User: The target is a type II toxin-antitoxin system RelE/ParE family toxin: MSGSDEYGIAFTPAARGDLREIARFMAGVRGNDDATALVRSINDHVMALRTFPLRGAVPEEAHDMQNRSFRQLVHLDYQIVYTVAAKTVVVLLIADGRRDMQALLHERGLALDLAPDP
The starting design is a 91-residue minibinder: MSKILKLFKKWIKELIEEYFEDGDISKKEFKAVLAAKIKIFVSNYEEYKEEDEDDEEEEDVKEFFLKLAENIDDLDDEEFEKLIKLLKKLQ

Computed backbone of the complex, before any changes:
């Protein structure tokens, strides 16, 4: 059950960029040691999904769009949005909870909006 | 060409470019990310289709990608390279 039945973990290129921006900001405000600890803490929470991939809640933004593919974890005021595909947890974005999640989902192509193509 | 097919090609183009230019993405990671993008695309296509668009060619494309997402984890290296060649042709 454990180990051999665990899900994989992957970050999209955009989600990896999110982590880098979070680390860069924290390093500028509180120094490199605090930035490293923050990234490690976020990563540890993501790694816990290897055994319980569906423990995250469906975001309220996704309920209105009838898109139940998304799940999220909340950690230290960060929202970690992910989905499960090909026996792998795929992290799609990581954002400060003060940001507009609906706008972020559209920006990342995670909620289609065909209006921007005149 | 429909708007939804254009969006899918854009997503795939971006992923392929990142895979080949960023040496840190493994084949396993690429497969998982591709499957996730296909799953999200198909979910959004159903919402888009309800906006009164009737395109039988797009339904065939949707079925193709659903089958691909179900089987992508089972591809060997040779099949994976063929998939990459196919995806590059969509650009």
């Amino acid at each position: 059950m454990s180990g051999s039945d665990e899900y994989g973990i992957a970050f999209t290129p955009a989600a990896r960029g999110d982590l880098r921006e979070i680390a860069r900001f924290m390093a500028g405000v509180r120094g490199n040691d605090d930035a490293t600890a923050l990234v490690r803490s976020i990563n540890d929470h993501v790694m816990a999904l290897r055994t319980f991939p569906l423990r995250g809640a469906v975001p309220e933004e996704a309920h209105d769009m009838q898109n139940r593919s998304f799940r999220q974890l909340v950690h230290l005021d960060y929202q970690i949005v992910y989905t499960v595909a090909a026996k792998t947890v795929v992290v799609l974005l990581i954002a400060d909870g003060r940001r507009d999640m609906q706008a972020l989902l559209h920006e990342r192509g995670l909620a289609l909006d065909l209006a921007p193509d005149p | 060409m429909s708007k939804i097919l254009k969006l899918f090609k854009k997503w795939i183009k971006e992923l392929i470019e990142e895979y080949f230019e960023d040496g840190d993405i493994s084949k396993k990671e690429f497969k998982a990310v591709l499957a996730a993008k296909i799953k999200i695309f198909v979910s959004n296509y159903e919402e888009y289709k309800e906006e009164d668009e009737d395109d039988e060619e797009e339904e065939d494309v949707k079925e193709f990608f659903l089958k691909l997402a179900e089987n992508i984890d089972d591809l060997d290296d040779e099949e994976f390279e063929k998939l990459i060649k196919l995806l590059k042709k969509l650009q």
Where is the site?

Reply: It spans the target's I9 to P13 and R16, a patch around D64, R68 and F70, mostly strand residues between T83 and L92, and the helix and loop from H106 to L112. All structures and outcomes here are computed, not measured.

User: Evaluate the effect of E29R/N44D, in binder helix 2, on predicted affinity.

Reply: The start has no reliable placement, so its contacts are unknown. Predicted affinity decreases. The variant cannot be placed either, leaving the cause unclear.

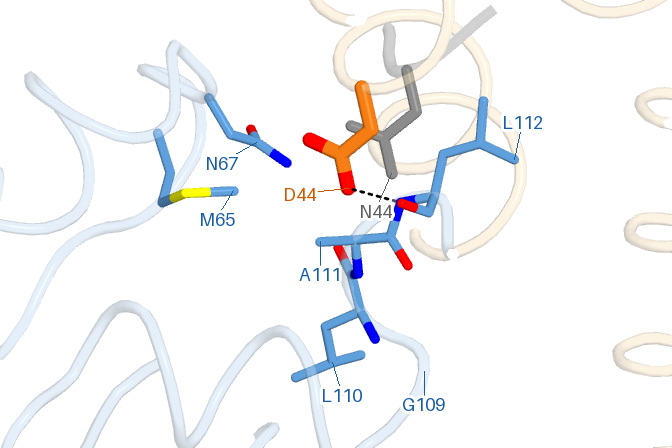
N44D is shown near target M65, N67 and G109 to L112, with the old side chain gray, the new orange and target residues blue. These views use one predicted model apiece and draw its polar contacts as dashes; the text counts only contacts that most of the models share.

User: Is I4W/A36T, in helices 1 and 2, expected to weaken binding?

Reply: Yes, it is predicted to. Both side chains grow, but there is no dependable pose to explain the loss.

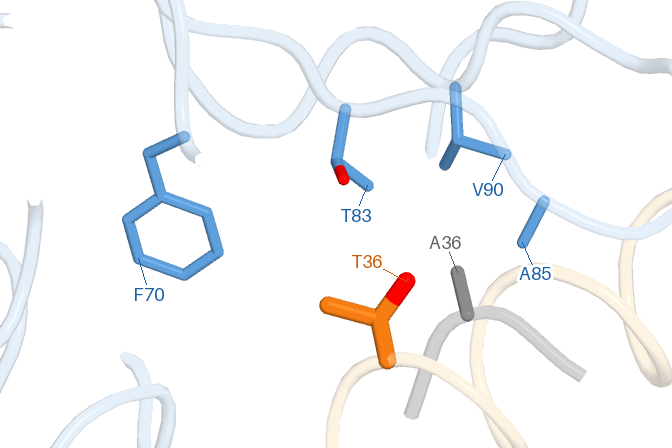
A36T is shown with target F70, T83, A85 and V90.

User: Would D24E/E29Q, in a loop and helix 2, be predicted to bind less well than the start?

Reply: No, comparable binding is expected, so the start remains the running best. Binder E24 forms a salt bridge with target R16 and binder Q29 rests on target A10, without evident benefit.

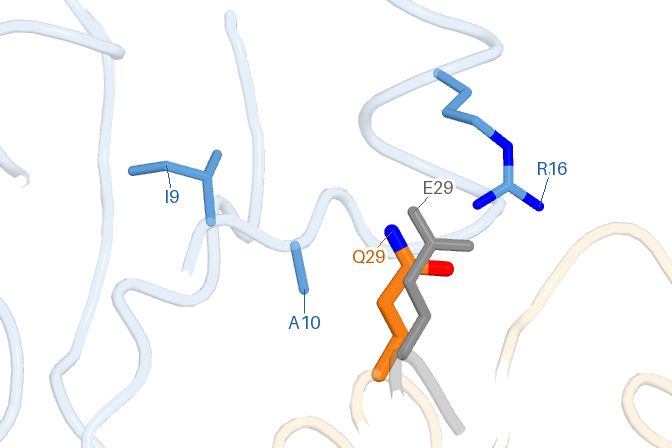
E29Q is shown with target I9, A10 and R16.

User: Predict the outcome of E29Q/E51K, in helix 2 and a loop, on complex formation.

Reply: It is predicted to be favored, making this the running best. Q29 hydrogen-bonds to the target's I9 backbone and meets its A10, while K51 lies against target L114. Either could help, and E29Q brings no gain alongside D24E.

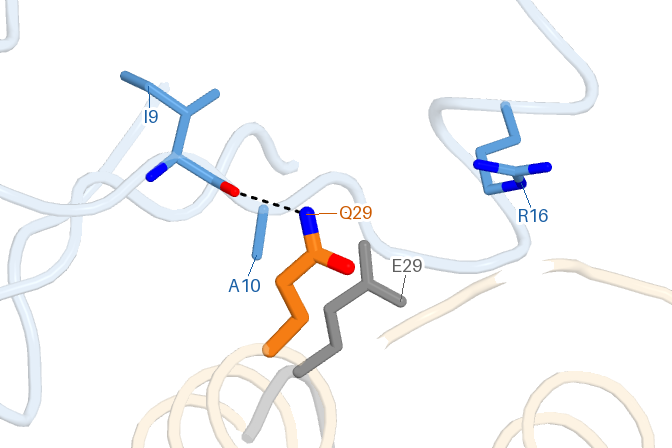
E29Q appears beside target I9, A10 and R16.

User: Binder E18, in helix 1, touches target P13 and pairs with R16; binder E47, in helix 2, grazes target L112. If E18D/E47K were the only difference from the running best, would predicted binding remain the same?

Reply: No, it is expected to decrease, and the pose becomes uncertain. Shorter aspartate may reach R16 poorly, or the charge reversal may hurt.

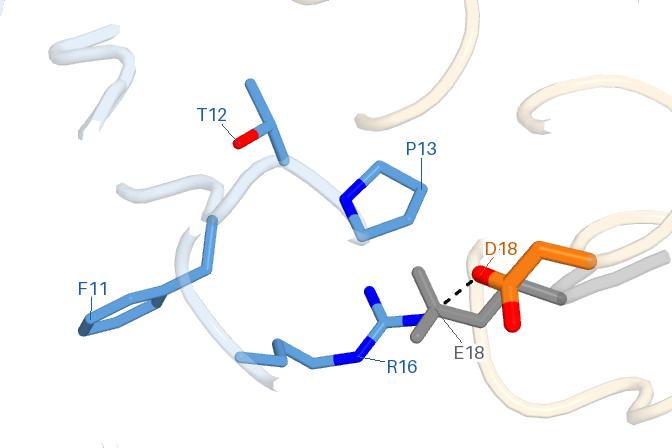
E18D is shown with target F11, T12, P13 and R16.

User: Binder I4 rests on target L112, and A35 in helix 2 brushes target A85. Evaluate the effect of I4Y/A35N on computed affinity.

Reply: Modelled affinity decreases, with no trustworthy placement. The larger, more polar side chains may fit these nonpolar spots badly.

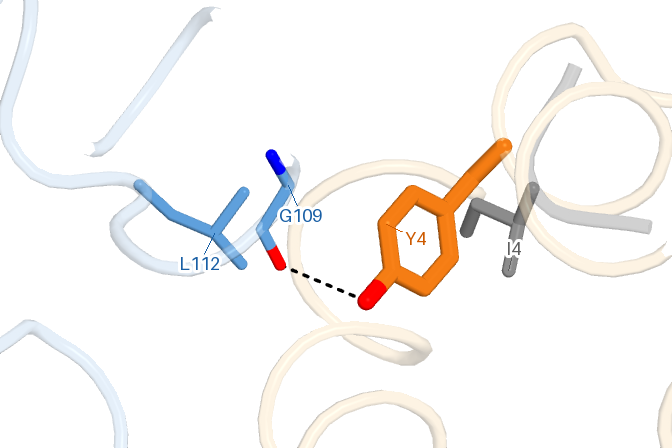
I4Y is shown with target G109 and L112.

User: V33 and K37, in helix 2, both contact target T12. Does V33I/K37Y weaken modelled binding?

Reply: No, predicted binding strengthens greatly, and both mutations carry forward. I33 reaches target A10 as well as T12, and Y37 lies against T12. More nonpolar surface is probably buried, though the two contributions cannot be separated.

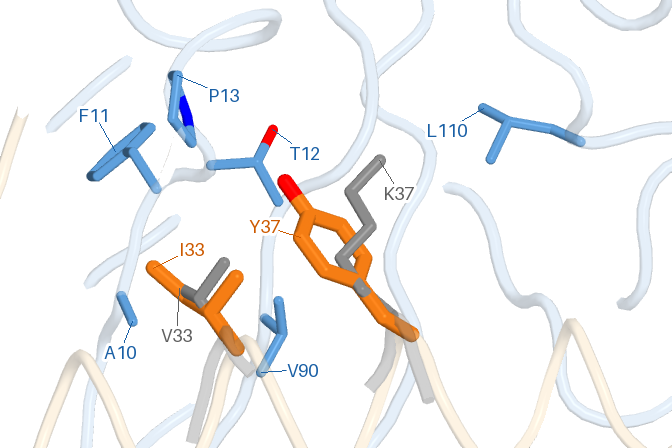
V33I/K37Y is shown with target A10 to P13, V90 and L110.

User: Binder Q29 contacts target I9 and A10, and Y37 covers target T12. Would Q29V/Y37S be expected to bind less well than the running best?

Reply: Yes, far weaker binding is predicted, with no reliable pose. Valine's side chain cannot hydrogen-bond and serine offers little packing surface, so either could be responsible.

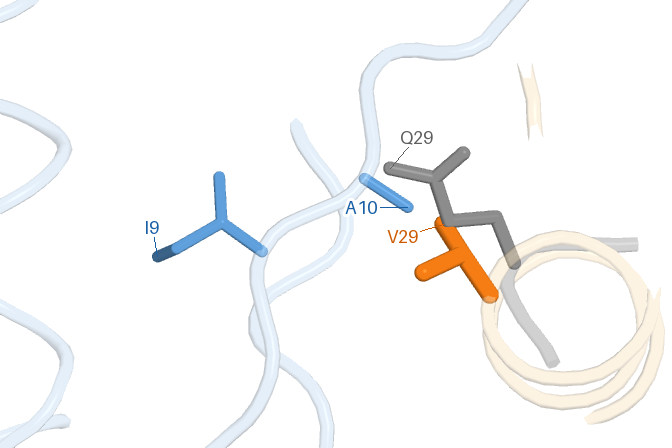
Q29V is overlaid on the earlier design's pose, beside target I9 and A10.

User: L7, in helix 1, skims target G109, and binder D24 forms a salt bridge with target R16. Predict the outcome of L7Y/D24I on complex formation.

Reply: It is predicted to be favored, giving a new running best. Y7 hydrogen-bonds to the target's E107 backbone and lies along its R108 and G109, while I24 leans on target R16. Binder S43 and N44 also engage target R68. These gains may outweigh binder K39 losing its hydrogen bond to target T83 and binder E47 nearing the like-charged target D64.

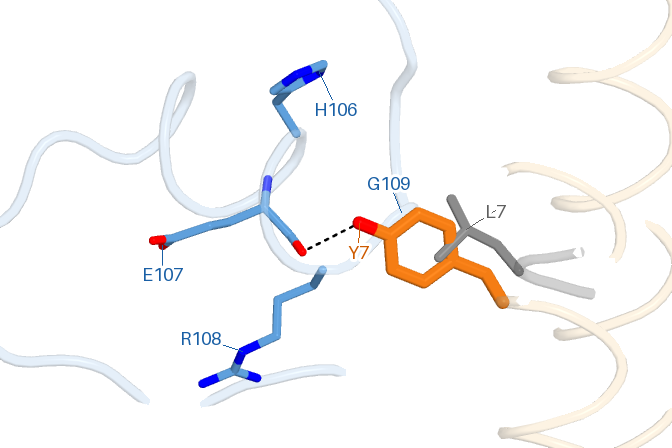
L7Y is shown with target H106 to G109.

User: Y48, in helix 2, grazes target L112, and D73, in helix 3, grazes target A86. If Y48A/D73E were the only difference, would modelled binding remain the same?

Reply: Yes, predicted binding is about the same, so the running best stands. A48 still brushes L112, suggesting the ring adds little, and E73 sits more fully against A86.

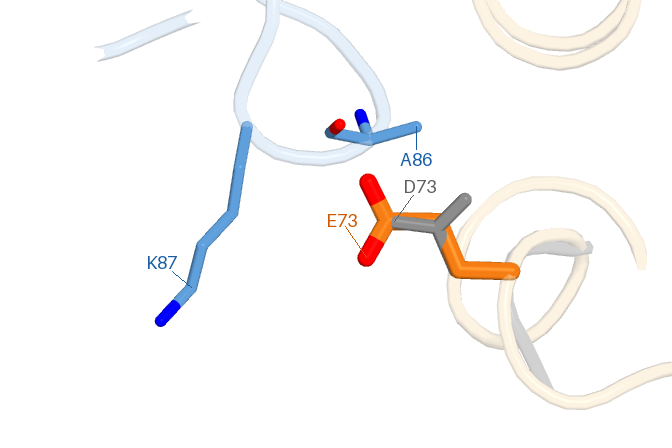
D73E is shown with target A86 and K87.

User: K3, in helix 1, has no steady target contact. Evaluate the effect of K3R/D73E on computed affinity.

Reply: No discernible effect is predicted, and neither is kept. R3 only skims target L112, and E73 again meets target A86. Both positions seem peripheral.

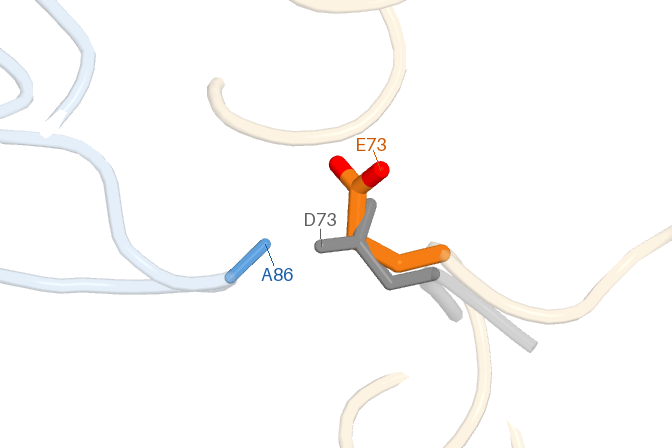
D73E appears beside target A86.

User: Does K3R/E18S, which replaces the glutamate paired with target R16, weaken predicted binding?

Reply: No, modelled binding looks unaffected, and the running best stays. S18 still touches target P13, R3 pairs with target D113, and binder K39 regains its bond to target T83. The lost salt bridge to R16 may be dispensable or compensated.

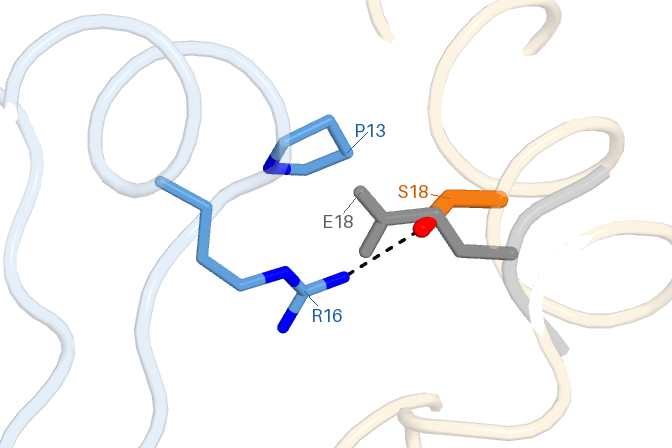
E18S is shown with target P13 and R16.

User: Binder loop residue I25 brushes target R16, and I33 covers target A10 and T12. Would I25Q/I33T be predicted to bind less well?

Reply: No, comparable binding is expected, and neither carries forward. Q25 hydrogen-bonds to the target's F11 backbone, while T33 contacts target T12 and V90. Threonine's branched shape may preserve enough packing, or the new bond may offset a loss.

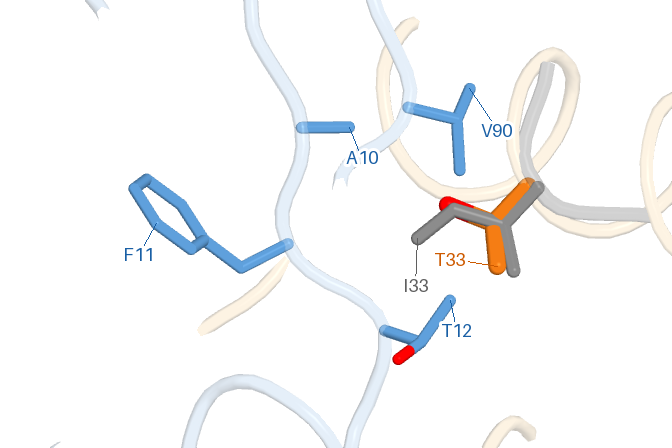
I33T is shown with target A10, F11, T12 and V90.

User: Binder N44 hydrogen-bonds to target R68 and the G109 backbone and touches L112; binder D73 skims target A86. Predict the outcome of N44W/D73W on complex formation.

Reply: It is predicted to be disfavored. W44 spreads over target R68 and L110 to L112, and W73 meets A86. The added packing apparently cannot replace the hydrogen bonds lost at binder positions 44 and 7.

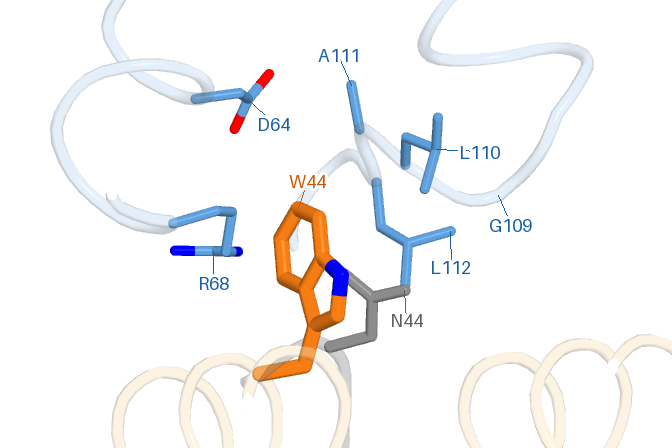
N44W is shown with target D64, R68 and G109 to L112.

User: In helix 2, A32 touches target T88 and I40 nestles among target F70, L92 and L110. If A32E/I40V were the only difference, would predicted binding remain the same?

Reply: No, it is expected to decrease. E32 adds a hydrogen bond to T88, but V40 loses L92, and binder Y7 and Q29 lose their bonds to the target backbone. Valine may underfill this hydrophobic patch.

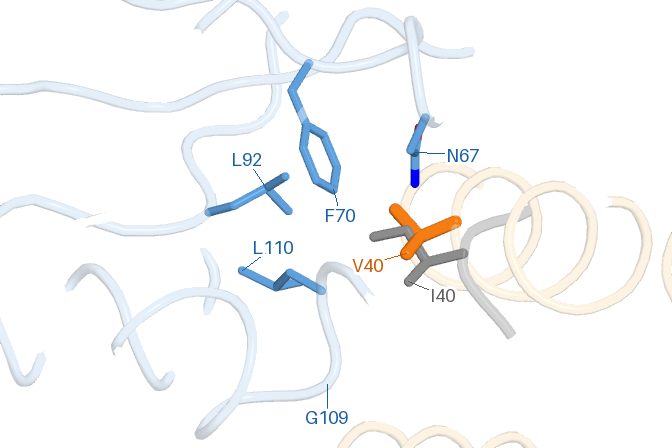
I40V is shown with target F70, L92 and L110.

User: At those same positions, evaluate the effect of A32Q/I40L on predicted affinity.

Reply: Computed affinity decreases. Q32 bonds to target T88, L40 keeps only target L92, and the same two backbone bonds disappear. Isoleucine's shape may matter, but both variants also enlarge position 32, which could shift the helix.

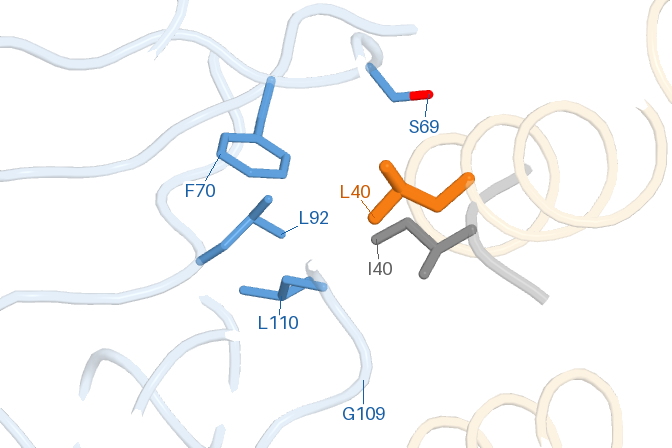
I40L is shown with target S69, F70, L92 and L110.

User: W11, in helix 1, lies on target G109 and L110, while I25 grazes target R16. Is W11Y/I25P expected to weaken binding?

Reply: Yes, predicted binding falls sharply. Y11 bonds to the G109 backbone but loses L110, and P25 still grazes R16. Binder I4 and Y7 also shed contacts. The smaller ring may unseat helix 1, or proline may distort the loop.

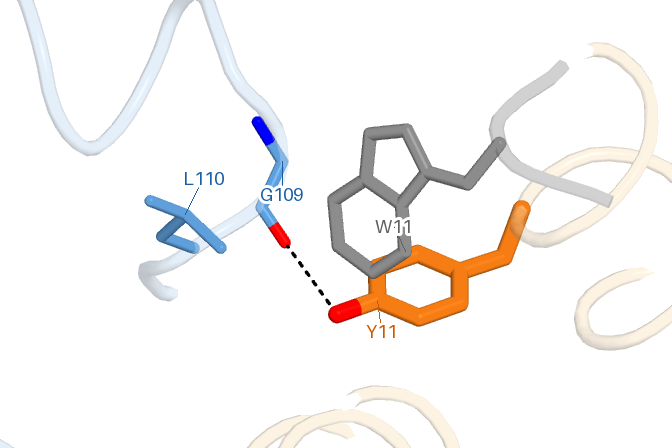
W11Y is shown with target G109 and L110, with the old binder overlaid on the new pose.

User: L15, in helix 1, lightly touches target P13, and I33 sits on target A10 and T12. Would L15M/I33K be expected to bind less well?

Reply: Yes, far weaker binding is predicted, with no dependable placement. Burying lysine's charge is a plausible cause, though methionine may contribute.

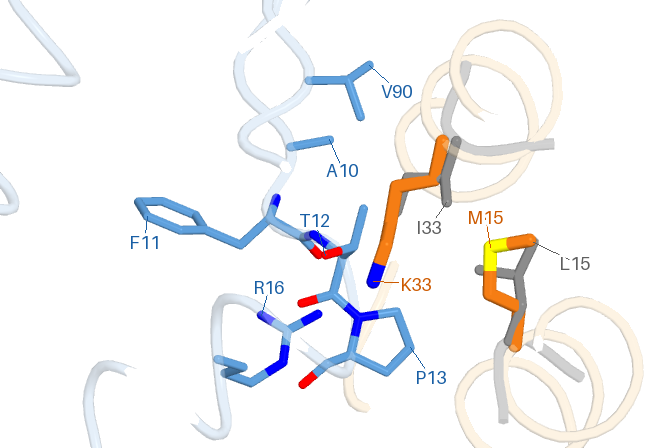
L15M/I33K is overlaid on the earlier design's pose, near target A10 to P13, R16 and V90.

User: Which design is best overall, and what does this target want?

Reply: The best carries L7Y/D24I/E29Q/V33I/K37Y/E51K and is predicted to bind far better than the start, with a confidently modelled interface: MSKILKYFKKWIKELIEEYFEDGIISKKQFKAILAAYIKIFVSNYEEYKEKDEDDEEEEDVKEFFLKLAENIDDLDDEEFEKLIKLLKKLQ

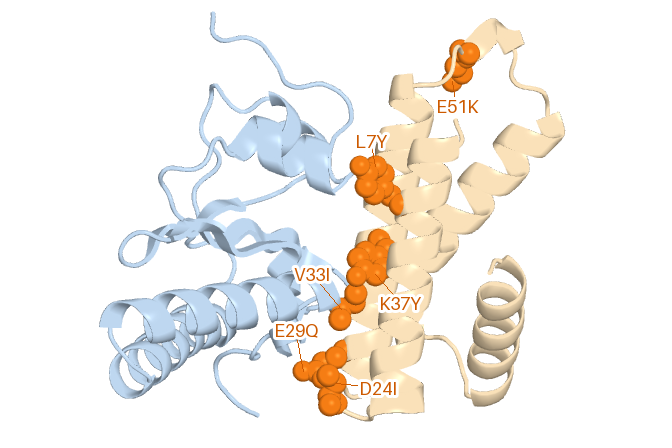
The final complex shows the target in pale blue, the binder in pale orange and side chains differing from the start as orange spheres.

The predictions favor a largely nonpolar face on binder helix 2: I40 against target F70, L92 and L110, branched I33 and aromatic Y37 over target T12, and small A32 and A36 against target T88 and V90. Amides flank it, with Q29 bonding to the target's I9 backbone and N44 to its R68 and G109. On helix 1, they favor I4 and the aromatics Y7 and W11 along target E107 to L112. Binder E18 and I24 meet target R16, though a salt bridge there seems optional.

With the caution that every mutation comes paired with another, the predictions argue against shrinking binder positions 11 or 37, reshaping 40, enlarging 32, putting lysine at 33 or proline at 25, and trading the amides at 29 and 44 for nonpolar side chains.